Nanobody substitutions against a Chloroflexota ester cyclase

The binder covers a helix of this Chloroflexota ester cyclase, the loop after it and the edge of the neighbouring strands, a surface that mixes hydrophobic side chains with charged ones. All structures and outcomes here are computed, not measured, so the predicted effects on binding may be mistaken.

Target sequence: MEHDPEPGVEPGIDGIKQMMNMFYSAFPDLKVTVNQLVAERDLVVGHMTTEGTQTGEFMGIPASGKKISITAMNMVRISNGKAAEHWGLANAMVMMQQLGVIPEQ

Starting nanobody: QVQLVESGGGLVQAGGSLRLSCTASGRTDSIYFMAWFRQAPGKERDRVSAIDTDGGEAWYHDSVKGRFTISRDNAKNTVYLQMNSLKPEDTAVYYCAAEVYDEAVGFLTFDYWGQGTQVTVSS

The predicted pose of the binder on its target:
Amino acid sequence: MEHDPEPGVEPGIDGIKQMMNMFYSAFPDLKVTVNQLVAERDLVVGHMTTEGTQTGEFMGIPASGKKISITAMNMVRISNGKAAEHWGLANAMVMMQQLGVIPEQ
Amino acid sequence: QVQLVESGGGLVQAGGSLRLSCTASGRTDSIYFMAWFRQAPGKERDRVSAIDTDGGEAWYHDSVKGRFTISRDNAKNTVYLQMNSLKPEDTAVYYCAAEVYDEAVGFLTFDYWGQGTQVTVSS
């Protein structure tokens, strides 16, 4: 179960597929680095960095050739060795600044 | 766990064709997405094509649309990449990758990768 869905994204596996295609279409070189993991009982929280170069359209934003490097926090609940639930937060404001959609401070 | 084995790489003249295969073994029933990536020397690894294991929906990088076709044989747990009208810029190591829904892994990543197969397109 996804607890923090993006607007317009389907729930469950279909939503994950939708997100994968959206990001990799815009950033074919997308790379996710897991910086840190912490666990308590059946919960795992990851701090991650997502990097890529925008060579395709992303959410209506034309290809800019610009690079992103953003961080996210993801939490999953593990049930029977499988991810059963997901919570997520990402630095969307920072990404929009990096893509030149909104000004830097 | 899943294992991926690529085959079908080789040397071909520009304008020629190759067909890559990637066979999955292990816990293949949990795979929901398979993709081909390529990496040329000194370059980042780019997703070239992907296929949904349920509906067979395919995606292509703009640089290969109309020339490459991804397909899946569910009975053999194999995906193919038919590469036509090959150009020297298609030269790279091609990697098969798979994403599974029942692994505790990061968001927007691929859990399993093959060893890669070299494709070289001569002018």

Numbering is sequential along each chain, not by an antibody scheme. Substitutions are always in the binder, and target residues are labelled as such. Each mutant is made from the current lead, initially the starting nanobody, and compared with it.

1. Y32->W + D102->L. In CDR1, Y32 rests on target I13, I16 and K17, while D102 in CDR3 meets target K82. The mutant ranks far lower. It has no reliable pose, so the contacts cannot say whether added bulk or lost charge matters.

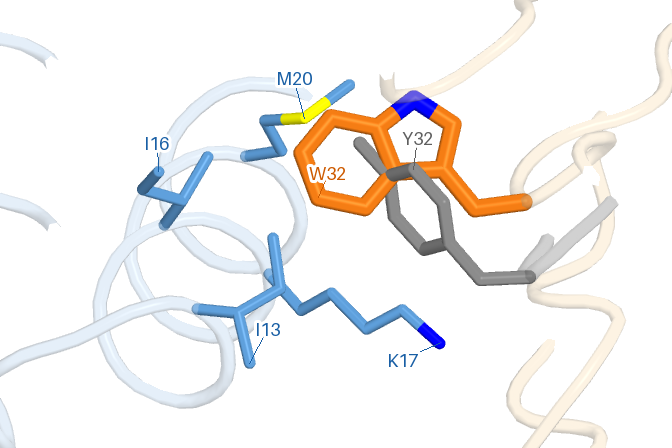
Y32->W beside target I13, I16, K17 and M20, with the old side chain gray, the new one orange and target residues blue. The close-ups each come from a single predicted structure, whose polar contacts are dashed; the text counts only contacts that most of the models share.

2. F107->M + L108->F. In CDR3, F107 touches target N74, and L108 lies against target M19, M20, F23 and L30. This pair ranks lower, and its placement is uncertain. Both sites stay hydrophobic, so shape may matter.

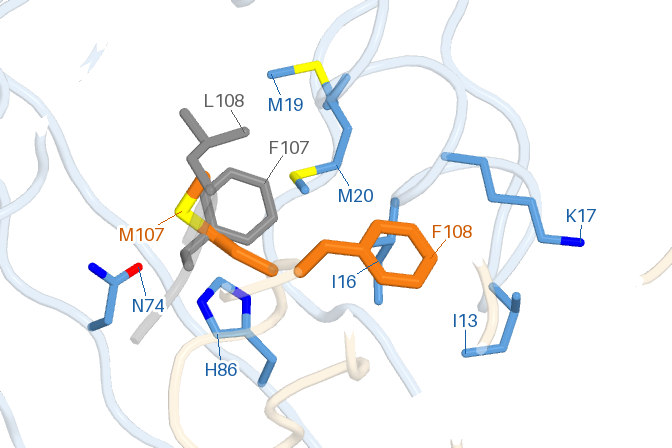
F107->M + L108->F overlaid on the lead's pose, near target M19, M20 and N74.

3. Y32->L + F33->Y + G106->N. Y32 covers target I13, I16 and K17, F33 touches target M20, and G106 has no steady partner. The result ranks lower. L32 keeps the same neighbours, Y33 hydrogen-bonds to target N21 and N106 reaches target M48, gains that leave the drop unexplained.

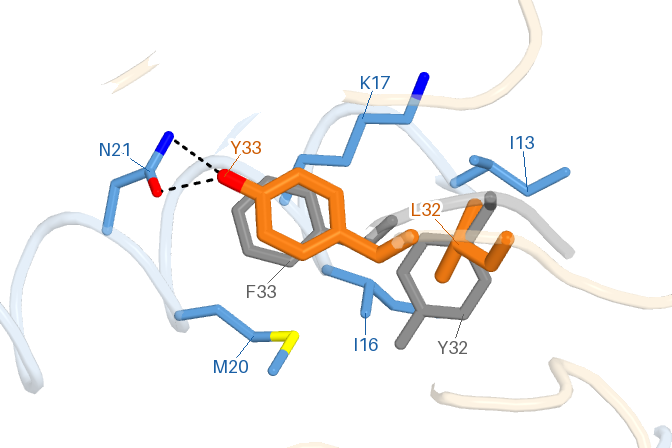
Y32->L + F33->Y with target I13, I16, K17, M20 and N21.

4. Y32->Q + Y101->F. Both tyrosines contact target I13, and Y32 also meets target I16 and K17. Ranking higher, the mutant becomes the current lead. Q32 only grazes target I13 and K17, and F101 brushes target A83. Tyrosines against the start of the helix appear dispensable, though neither substitution can be credited alone.

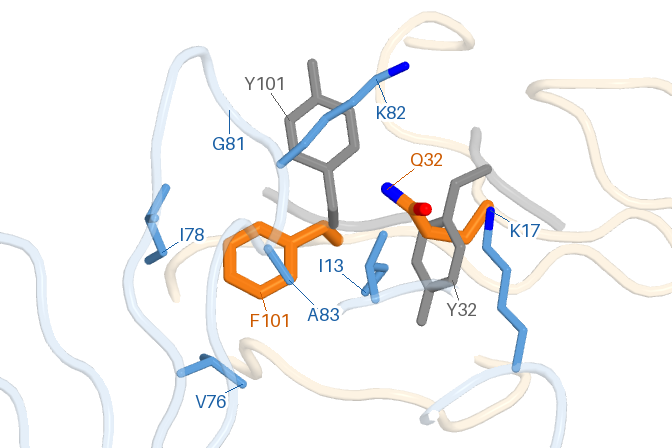
Y32->Q + Y101->F in the new pose, with target I13, K17 and A83.

5. A104->Y + V105->I. In CDR3, A104 has no steady contact and V105 skims target L37 and V44. The mutant ranks about level and is not kept. Y104 lightly touches target I16, V76 and A83, and I105 target M48 and V76, probably too loosely to matter.

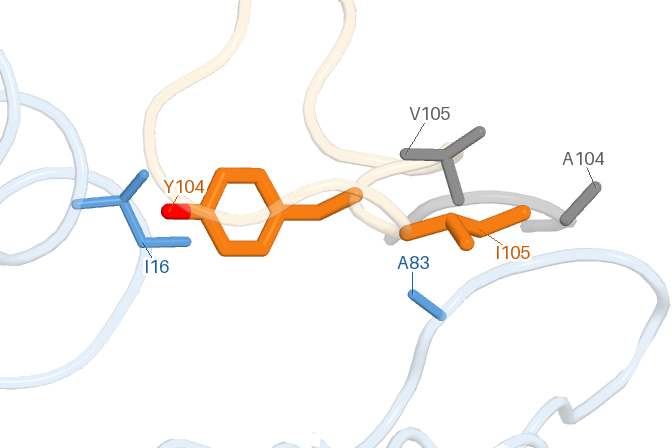
A104->Y + V105->I in the new pose, near target I16 and A83.

6. Q32->P + F107->Y. Q32 grazes target I13 and K17, and F107 now sits on target M48. This one ranks far lower, with no dependable pose. Proline may distort CDR1, or the hydroxyl may suit a hydrophobic site poorly.

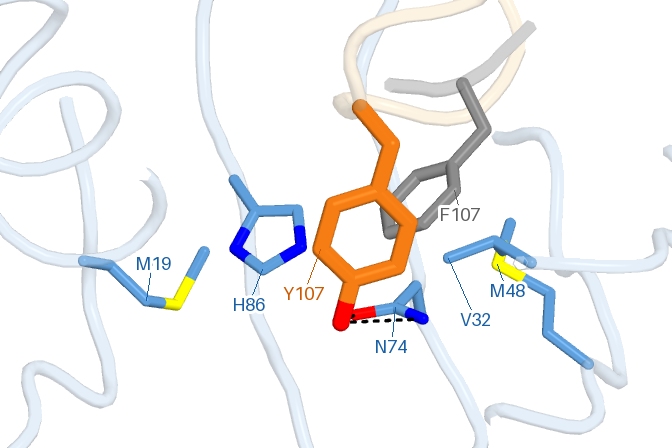
F107->Y among target M19, V32, M48, N74 and H86.

7. Q32->D + W59->N. Q32 lies lightly on target I13 and K17, while W59 in CDR2 covers target N21, Y24 and S25, hydrogen-bonding to the last. The mutant ranks lower. D32 forms a salt bridge with target K17, but N59 touches only target Y24, and the binder shifts, losing framework contacts with target Y24, P28 and D29. The broad indole may help seat the framework.

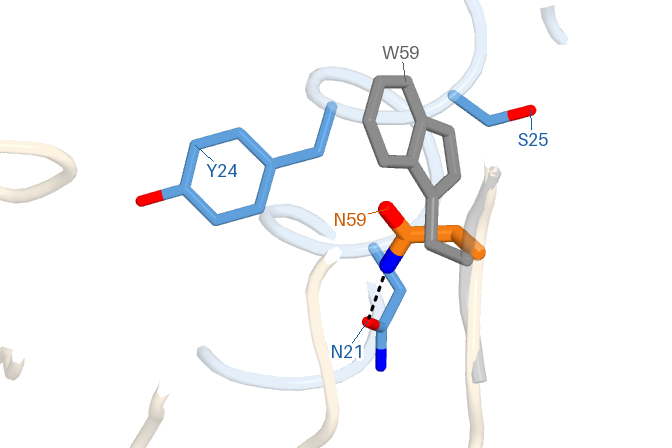
W59->N in the new pose, with target N21, Y24 and S25.

8. F101->L + L108->I. F101 brushes target A83, and L108 contacts target I16 and M20. Together they rank lower. L101 settles on target I13 and I16, while I108 retains only target M20. Branching nearer the backbone may fit position 108 less well.

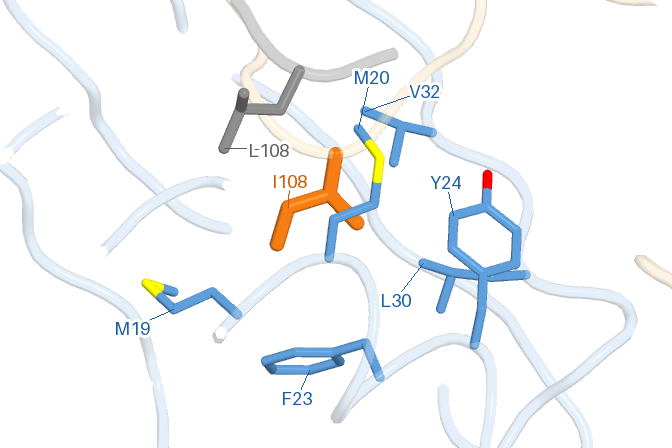
L108->I in the new pose, near target M19, M20, F23 and Y24.

9. D54->T + L108->M + F110->W. D54 in CDR2 pairs with target K17, L108 touches target I16 and M20, and F110 in CDR3 meets target M20 and Y24. The triple ranks lower. W110 hydrogen-bonds to target Y24, but T54 loses the salt bridge, M108 leaves target I16, and binder E57 nears the like-charged target D14. These costs plausibly outweigh the new bond.

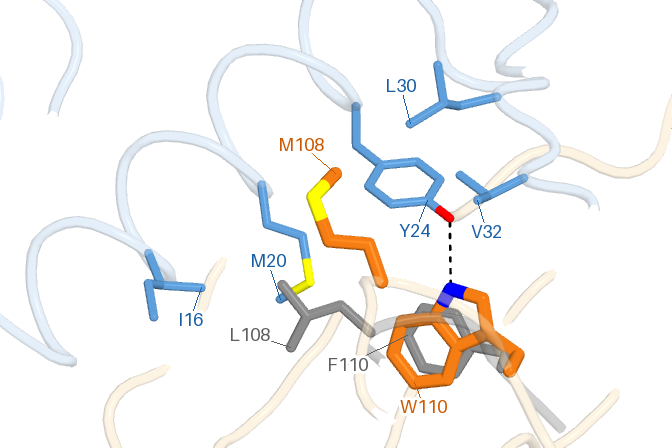
L108->M + F110->W with target I16, M20 and Y24.

10. F33->S + F101->L + A104->Y. F33 lies on target K17 and M20, F101 skims target A83, and A104 has no steady partner. The combination ranks higher and is carried forward. In a shifted pose, S33 makes no lasting contact, Y104 grazes target L37, L101 nestles against target I78, K82 and A83, and F107 gains target V76. F101->L and A104->Y each appeared earlier without a gain, so context seems important. The smaller S33 may let CDR3 settle onto the strands.

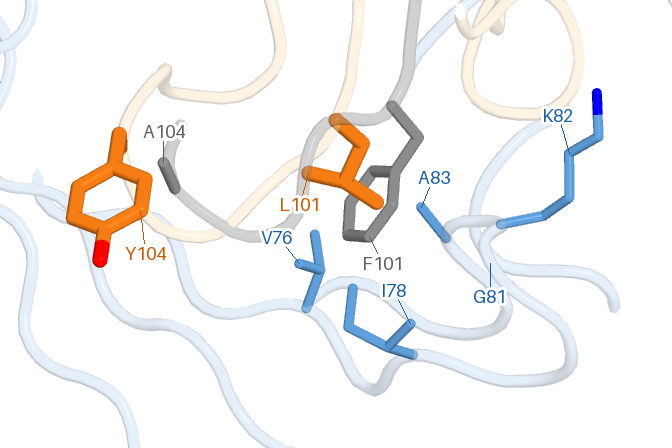
F101->L + A104->Y with target V76, I78, K82 and A83.

11. L101->D + F107->H. L101 contacts target I78, K82 and A83, and F107 covers target M48, N74 and V76. The rank is essentially unchanged, and the current lead stays. D101 keeps target K82 and H107 moves to target I13. New contacts of V105 with target M48 and F110 with target Y24 may compensate.

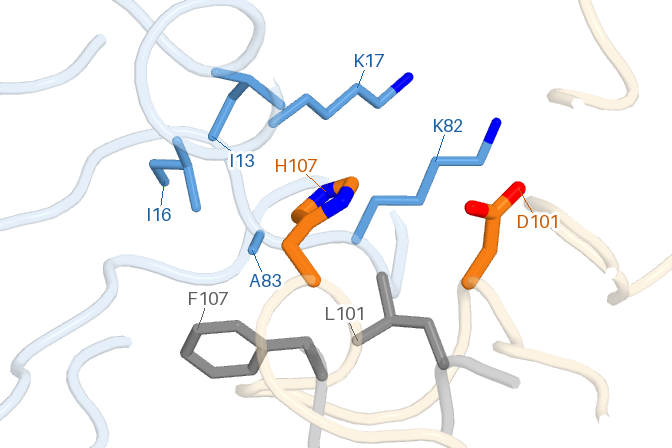
L101->D + F107->H in the new pose, with target I13, K82 and A83.

12. D52->E + V105->E. D52 in CDR2 forms a salt bridge with target K17, and V105 just reaches target L37. This mutant ranks higher and takes over as the current lead. E52 keeps the bridge, while E105 skims target V34 and L37. The contacts change little, but glutamate's extra reach may ease pairing with the lysine.

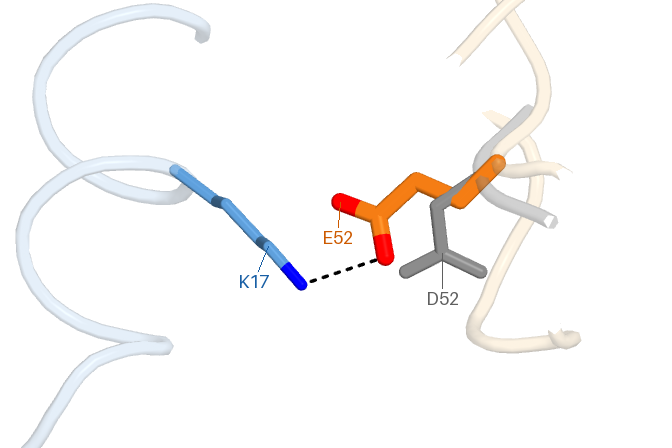
D52->E beside target K17.

13. Q32->Y + E52->D. Q32 now hydrogen-bonds to the backbone of target G81, and E52 pairs with target K17. Restoring the starting residues ranks lower. Y32 returns to target I13 and K17, D52 keeps the bridge, and D54 switches from target K82 to K17. Loosening the hold on the target's G81 loop is a likely cost.

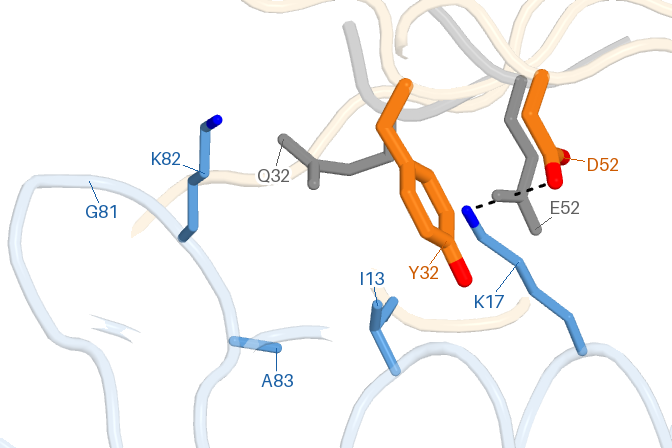
Q32->Y + E52->D with target I13, K17, G81 and K82.

14. W59->K + F107->W. W59 spans target N21, Y24 and S25, and F107 fits against target V44, M48, N74 and V76. The pair ranks far lower. No trustworthy pose emerges, but lysine lacks the indole's flat face, and tryptophan may crowd the strands.

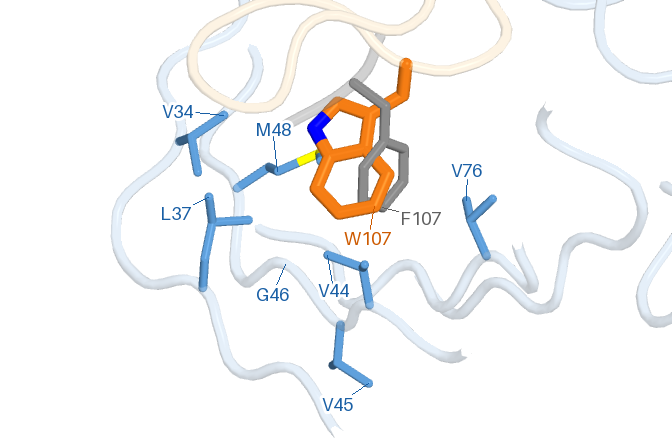
F107->W among target L37, V44, M48 and V76.

15. Y104->F + L108->F. Y104 grazes target L37, and L108 touches target I16 and N74. The mutant ranks lower. F104 spreads across the strands, including target V34, V44 and V76, and F108 adds target M48. However, the pose shifts, Q32 loses target G81, and binder D46 approaches the like-charged target D29. The extra packing seems to come at the expense of the fit elsewhere.

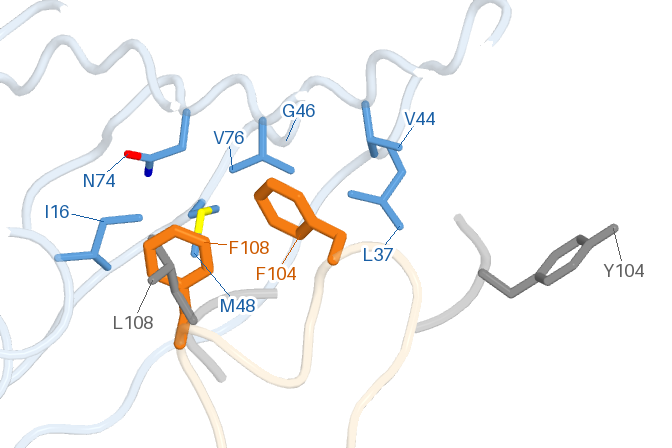
Y104->F + L108->F with target I16, L37, V44, M48 and V76.

16. Q32->Y + L101->Y + F110->D. Q32 bonds to target G81, L101 meets target I78, K82 and A83, and F110 rests on target Y24. These changes rank far lower. Y101 hydrogen-bonds to the backbone of target A83, but Y32 only brushes target K17 and D110 has no steady partner. The binder moves, parting R47 from target N21 and D54 from target K82. Losing several anchors together probably explains the drop.

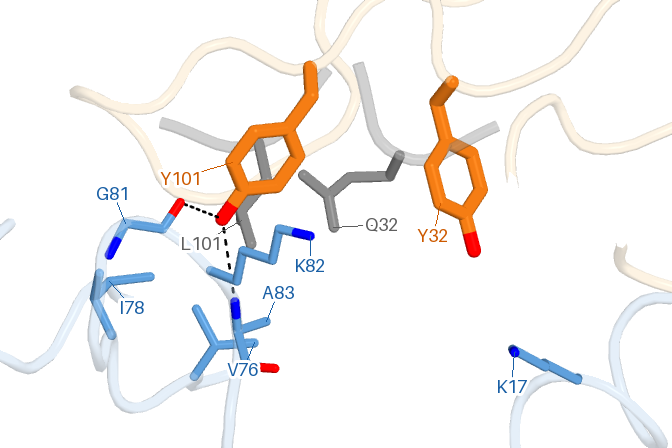
Q32->Y + L101->Y with target K17, I78, G81, K82 and A83.

17. D54->S + G106->A + F107->Y. D54 pairs with target K82, G106 skims target L37, and F107 covers target V44, M48, N74 and V76. The outcome is a lower rank. A106 touches target V34 and Y107 lies on target V76 and H86, while the K82 salt bridge and Q32's hydrogen bond disappear. As in mutant 9, removing the charge at 54 may contribute.

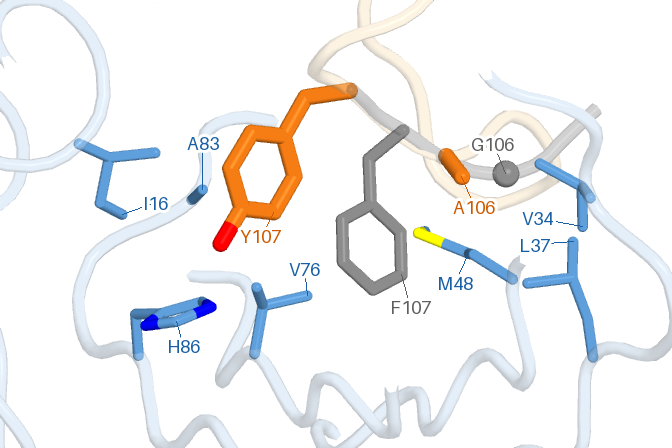
G106->A + F107->Y with target V34, M48, V76 and H86.

18. F107->A + T109->R. F107 occupies the same strand patch, and T109 in CDR3 hydrogen-bonds to the backbone of target V32. This mutant ranks lower. A107 scarcely reaches target M48, R109 trades the bond for contact with target V34, and Q32 releases target G81. Alanine is probably too small for the patch.

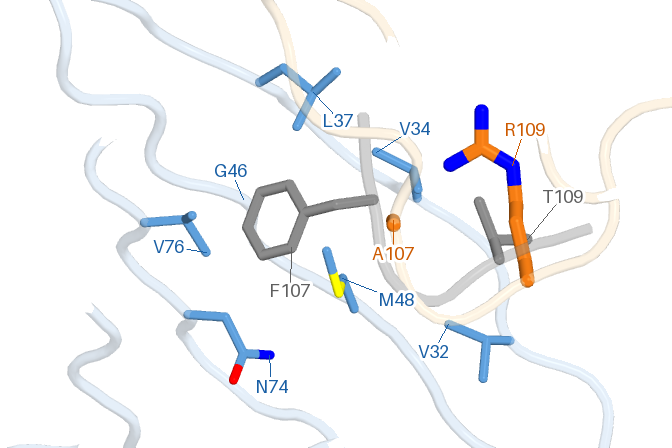
F107->A + T109->R with target V32, V34, M48 and V76.

19. E52->I + T109->I. E52 pairs with target K17, and T109 bonds to target V32. The mutant ranks far lower and cannot be placed with confidence. Isoleucine offers neither a charge nor a hydroxyl, so both polar links are presumably lost.

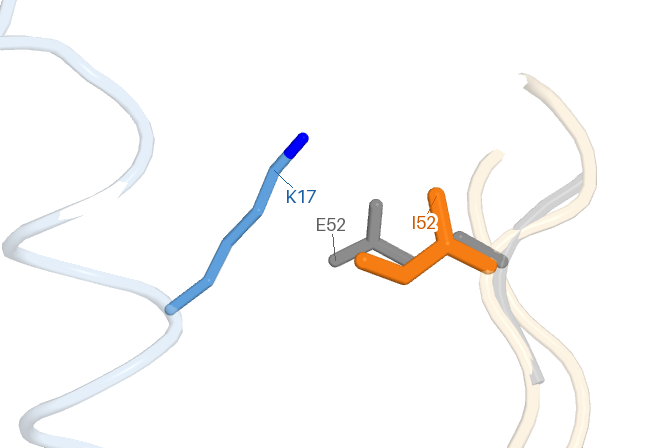
E52->I overlaid on the lead's pose, beside target K17.

The best design is mutant 12, which ranks far higher than the start and has a confidently predicted interface. It carries Y32->Q + F33->S + D52->E + Y101->L + A104->Y + V105->E.

Final nanobody: QVQLVESGGGLVQAGGSLRLSCTASGRTDSIQSMAWFRQAPGKERDRVSAIETDGGEAWYHDSVKGRFTISRDNAKNTVYLQMNSLKPEDTAVYYCAAEVLDEYEGFLTFDYWGQGTQVTVSS

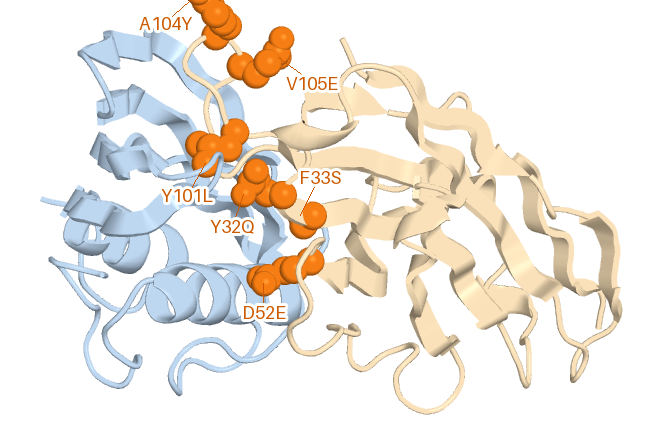
The final complex, with the target pale blue, the binder pale orange and side chains that differ from the start as orange spheres.

The predictions favor acidic binder residues facing the target's lysines, E52 at K17 and D54 at K82, with small polar partners for exposed backbone, Q32 at target G81 and T109 at target V32. They favor W59 over target N21, Y24 and S25, with framework F37, R47 and H61 holding the helix end and following loop. In CDR3, the preferred set is L101 by target I78, F107 on target V44, M48 and V76, L108 by target I16, and F110 on target Y24, although D101 with H107 ranks about level.

Substitutions are never tested singly, so the cautions are inferences. The predictions argue against aromatics at 32, replacing W59 or L108, enlarging F107, removing the acids at 52 and 54, and adding hydrophobic contact that displaces the polar anchors.